# Designing a minibinder against a DUF2489 protein

The starting design was a 78-residue minibinder that laid two helices against a mostly helical face of its target, a DUF2489 domain-containing protein from Rhodothermales. All structures and changes in binding described here were predicted, not measured.

Target sequence: MDSVTERARRAESVAVAQAVLLGDLDAVRGAWGLSRLRHDWEAEDDPDFLFMSGVASETDGFPLGPERSHWHPSALARNDAELAEVIAWWDASVREACRRIVDRYGPTVLGPVAR

Starting design: PSRRERRRRRAVRVFLKMLALLEARYRAHRRHHHHHHHHHHPAAAAGGAGGIPEETFRRTLRAFLEQFRDMLRRADEQ

On the binder's first helix, R3, R6, R10 and R13 formed salt bridges with an acidic patch of the target (E58, E82 and E85). Further along, binder V14, M18 and L21 covered a hydrophobic surface around target L50, F51 and W90. The second helix ran from target P47, met by binder F64, to target W89, met by binder A75. Each variant was made from the best design so far, called the parent, and compared with it.

1. M18F+T60R replaced a methionine resting on target F51 and a threonine that grazed target D45, P47 and L50. The pair was expected to hurt binding badly. The binder could no longer be placed with confidence, so there were no new contacts to interpret. Either larger side chain may have crowded the interface.

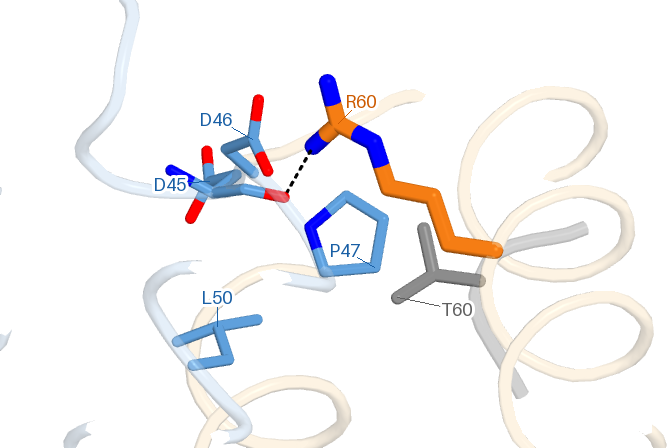
T60R near target D45, P47 and L50, with the old side chain in gray, the new one in orange and target residues in blue. Here and below, any dashes link polar atoms that lie close in one sampled model; the text goes by what most predictions agree on, which may be fewer bonds.

2. R3K+R7K exchanged two arginines, the first paired with target E85 and the second lying against target W89. This was expected to hurt. Binder K7 still met the tryptophan, but K3 had no steady partner, and binder R10 lost its salt bridge to target E58. Since charge was conserved, side-chain shape or reach may have mattered.

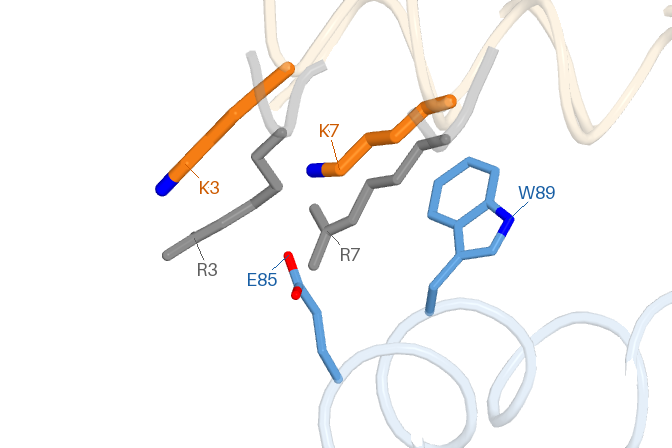
R3K and R7K beside target E85 and W89.

3. R7L+R10Y altered the arginine on target W89 and another that touched target V86 and formed salt bridges with target E58 and E82. Together the replacements were expected to hurt severely. No reliable bound arrangement emerged, leaving the cause and each replacement's share unclear.

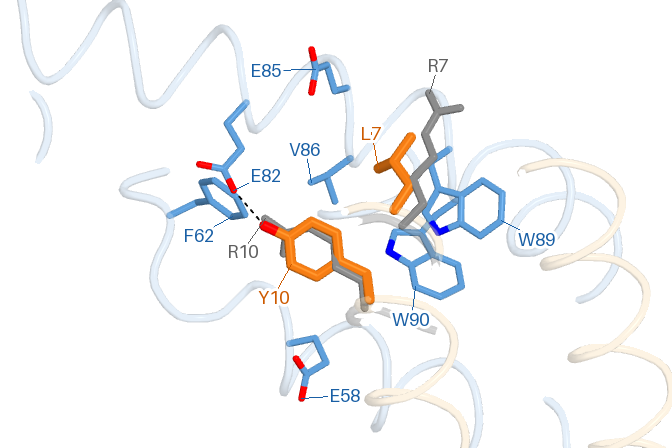
R7L and R10Y among target E58, E82, V86 and W89.

4. M18V+R74S shortened the methionine on target F51 and an arginine that hydrogen-bonded to target S93 and paired with target E96. The change was expected to hurt greatly, and the binder's position became uncertain. One or both shorter side chains may have failed to reach their partners.

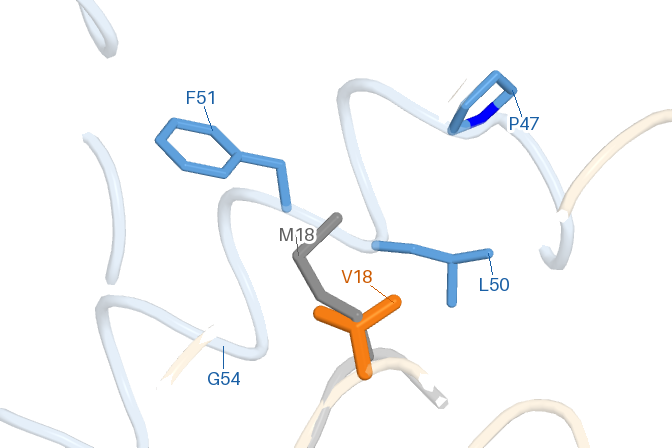
M18V with target P47, L50, F51 and G54.

5. R13E+A75W reversed a charge paired with target E58 and enlarged an alanine lying on target W89. This combination was expected to hurt badly and gave no trustworthy complex. Repulsion between the glutamates and crowding between the tryptophans were both plausible causes.

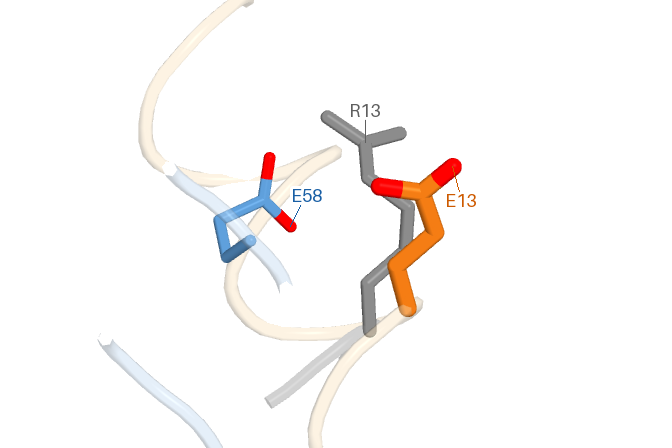
R13E beside target E58, with the variant laid onto the parent's pose.

6. In R6K+R25T, the original arginines formed salt bridges with target E85 and D45, respectively, and the second also leaned on target E44. Replacing them was expected to hurt. Binder K6 made no lasting contact, T25 only brushed the target, and binder I52 came away from target D45. Weaker charge pairing at both ends of the site probably contributed.

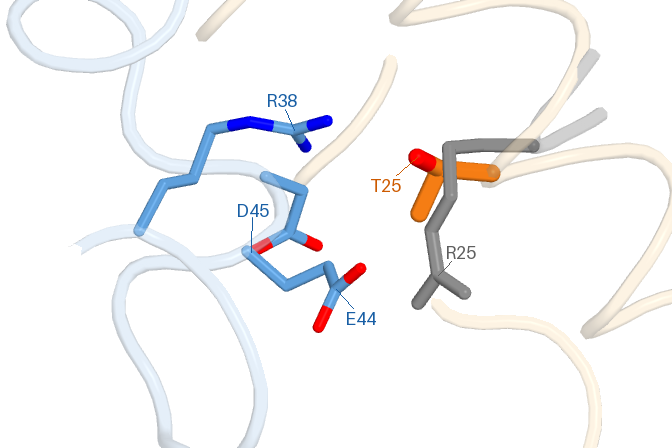
R25T near target R38, E44 and D45.

7. D70F removed a negative charge that sat close to another, target E96. It was expected to hurt binding. The new ring only skimmed target S93, while binder R74 lost its salt bridge to target E96 and gained a hydrogen bond to the backbone of target W89. Any relief from repulsion was perhaps outweighed by disturbed neighbors and a hydrophobic ring with little to cover.

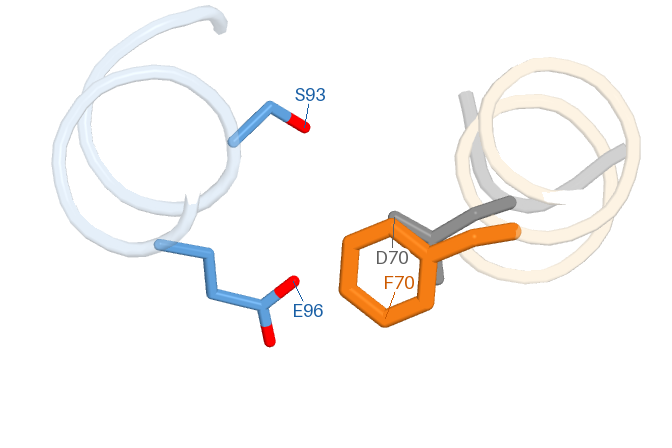
D70F beside target S93 and E96.

8. F64Y added a hydroxyl to the ring seated on target P47 and L50. This single replacement was expected to hurt severely. The tyrosine kept no steady contact with the target, suggesting that this nonpolar spot could not accommodate the added length or polarity.

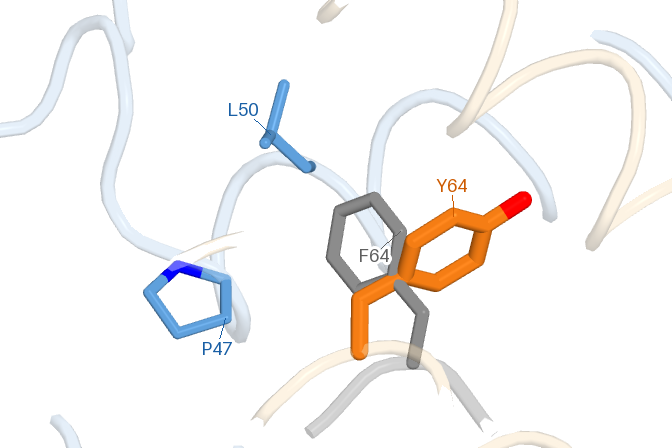
F64Y with target P47 and L50.

9. A63T+R74K changed an alanine just within reach of target P47 and the arginine engaging target S93 and E96. The pair was expected to help, and the variant succeeded the starting design as parent. Binder T63 settled against target P47, while binder K74 kept both polar interactions and also lay against target W89. Added packing with the salt bridge intact was the likely benefit, though neither replacement was tried alone.

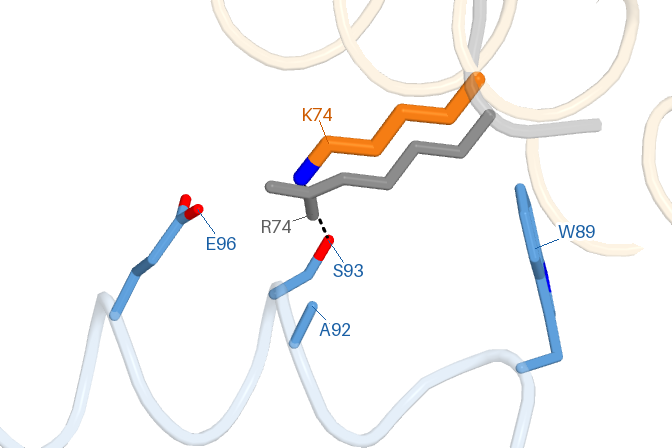
R74K among target W89, A92, S93 and E96.

10. Q67M replaced a glutamine that, in this parent, made only glancing contact with target P47, D48 and R100. It was expected to help and was carried forward. The methionine fitted against target P47 and F51, and binder M71 now reached that phenylalanine too. Binder K74 lost its hydrogen bond to target S93 but met target A92. A flexible, nonpolar side chain probably suited the hydrophobic patch better than an amide.

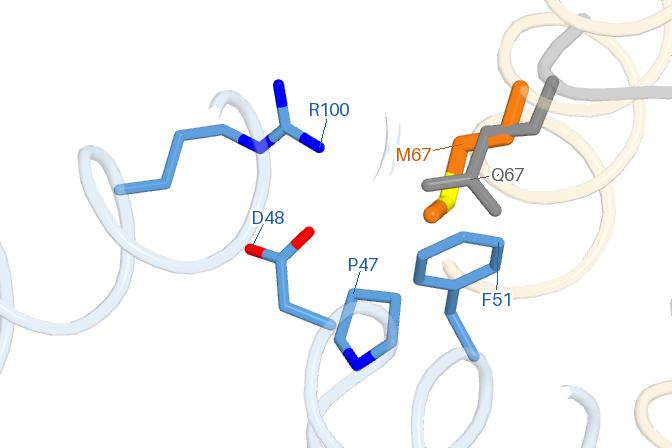
Q67M near target P47, D48, F51 and R100.

11. L21N+M71E put polar side chains in place of a leucine on target L50 and a methionine on target F51 and W90. Doing so was expected to hurt greatly. Binder N21 hydrogen-bonded to target S53, and binder E71 to target S93, but they gave up their contacts with target L50 and F51. The new bonds probably could not repay the lost packing and the cost of stripping water from polar groups.

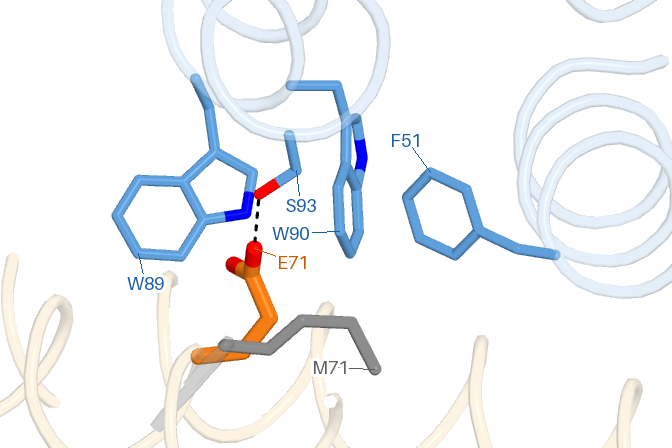
M71E among target F51, W89, W90 and S93.

12. K17H changed a lysine lying across target G54 and S57. It was expected to make little difference, so the parent stayed. The histidine kept both contacts and added hydrogen bonds to the side chain and backbone of target S53, while target E85 switched partners from binder R3 to R7. The added bonds may simply have replaced ones made with water.

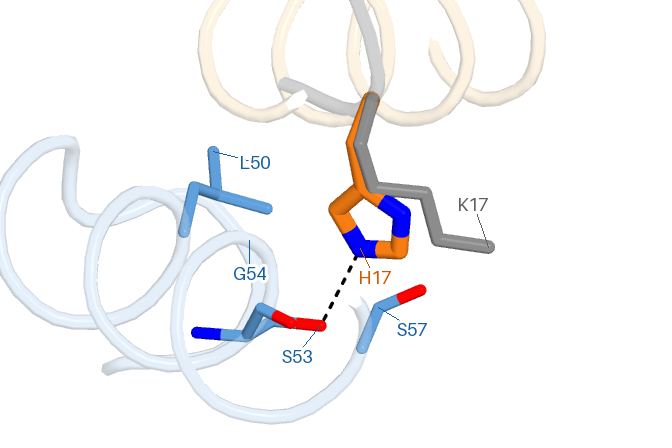
K17H beside target S53, G54 and S57.

13. Y26L+F64L replaced a tyrosine with no stable target contact and the phenylalanine on target P47 and L50. These replacements were expected to help, and both entered the parent. Binder L26 made no steady contact either, L64 kept both of the ring's partners, and binder M18 gained contact with target L50. The smaller residue at binder position 64 may have allowed a closer fit, although an indirect effect of Y26L could not be excluded.

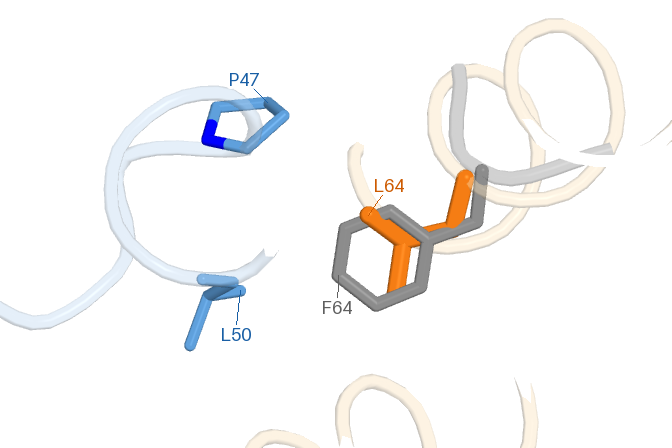
F64L with target P47 and L50.

14. M18F+A75G altered the methionine spanning target L50 and F51 and the alanine on target W89. The two were expected to hurt badly, and no dependable placement was found. A rigid ring may have fitted poorly, or glycine may have removed a useful methyl group and loosened the helix.

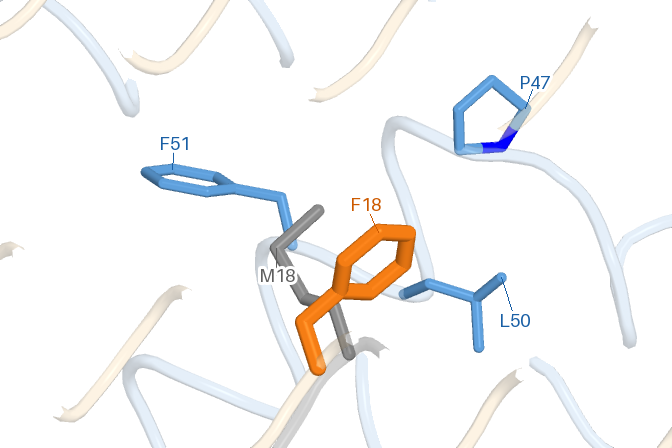
M18F near target P47, L50 and F51.

15. R7V+R10S shortened the arginine on target W89 and the one paired with target E58 and E82. This was expected neither to help nor to hurt appreciably, and the parent was retained. Binder V7 still touched target W89, and binder S10 hydrogen-bonded to target E58. New packing by binder R13, L22 and Q78, on target E58, L50 and W89 respectively, may have offset the lost salt bridges.

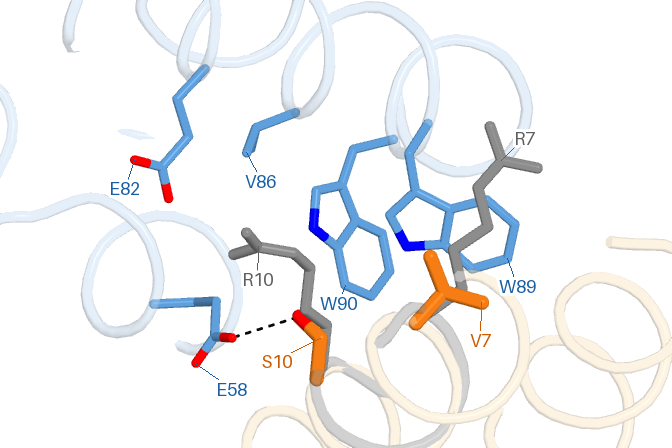
R7V and R10S among target E58, E82, V86 and W89.

16. R7W+A11F placed aromatic rings where an arginine met target W89 and an alanine scarcely reached target W90. The pair was expected to hurt severely. Binder W7 contacted target E85, V86 and W89, and binder F11 contacted target W89 and W90. However, binder R10, V14 and M71 lost packing on target E58, V55 and W90, respectively. The added bulk probably disrupted an existing fit.

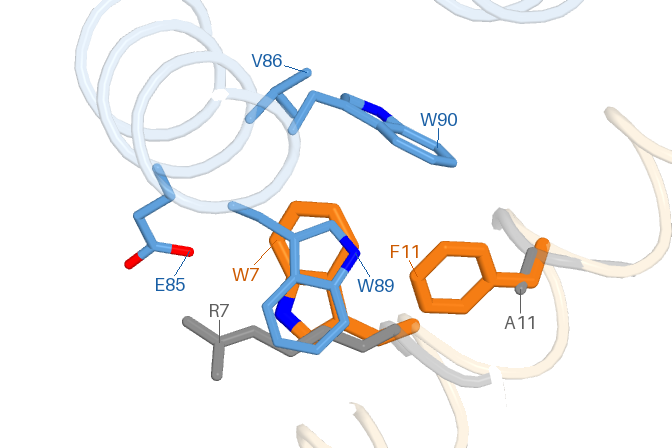
R7W and A11F with target E85, V86, W89 and W90.

The best design was variant 13, which carried Y26L+A63T+F64L+Q67M+R74K. Its interface was confidently modelled, and it was predicted to bind far better than the starting design.

Final design: PSRRERRRRRAVRVFLKMLALLEARLRAHRRHHHHHHHHHHPAAAAGGAGGIPEETFRRTLRTLLEMFRDMLRKADEQ

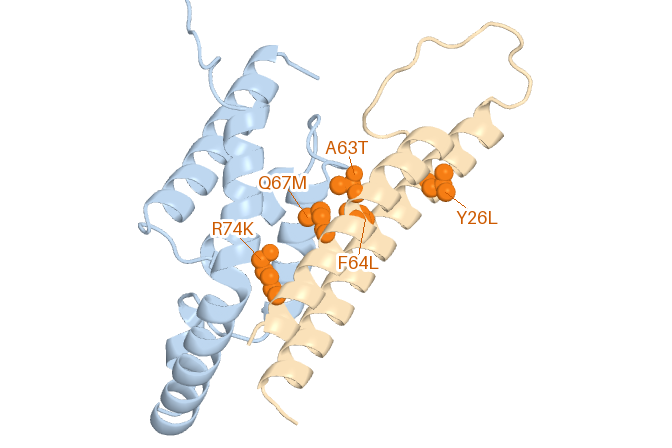
The whole final complex, with the target in pale blue, the binder in pale orange and side chains that differ from the start as orange spheres.

Against this target, the predictions favored moderately sized nonpolar side chains over target P47, L50, F51 and W90. Binder V14, M18, L21, L64, M67 and M71 supplied them, with T63 alongside. Only Q67M was isolated as helpful, since the other retained replacements came in pairs.

Around that center, the predictions favored positive residues facing the target's acids: binder R3 and R6 at target E85, binder R13 at target E58, binder R25 at target D45 and binder K74 at target E96. Binder R7 and the small A75 rested on target W89. Not every charge was essential, as binder positions 7 and 10 accepted valine and serine together, and position 17 accepted histidine.

The predictions disfavored tyrosine at binder position 64 and phenylalanine at 70. With less certainty about individual causes, they also disfavored making binder positions 21 and 71 polar, replacing M18 or A75, and putting large rings at 7, 10 or 11. Extra hydrogen bonds or aromatic contacts were a poor trade when they cost existing hydrophobic packing.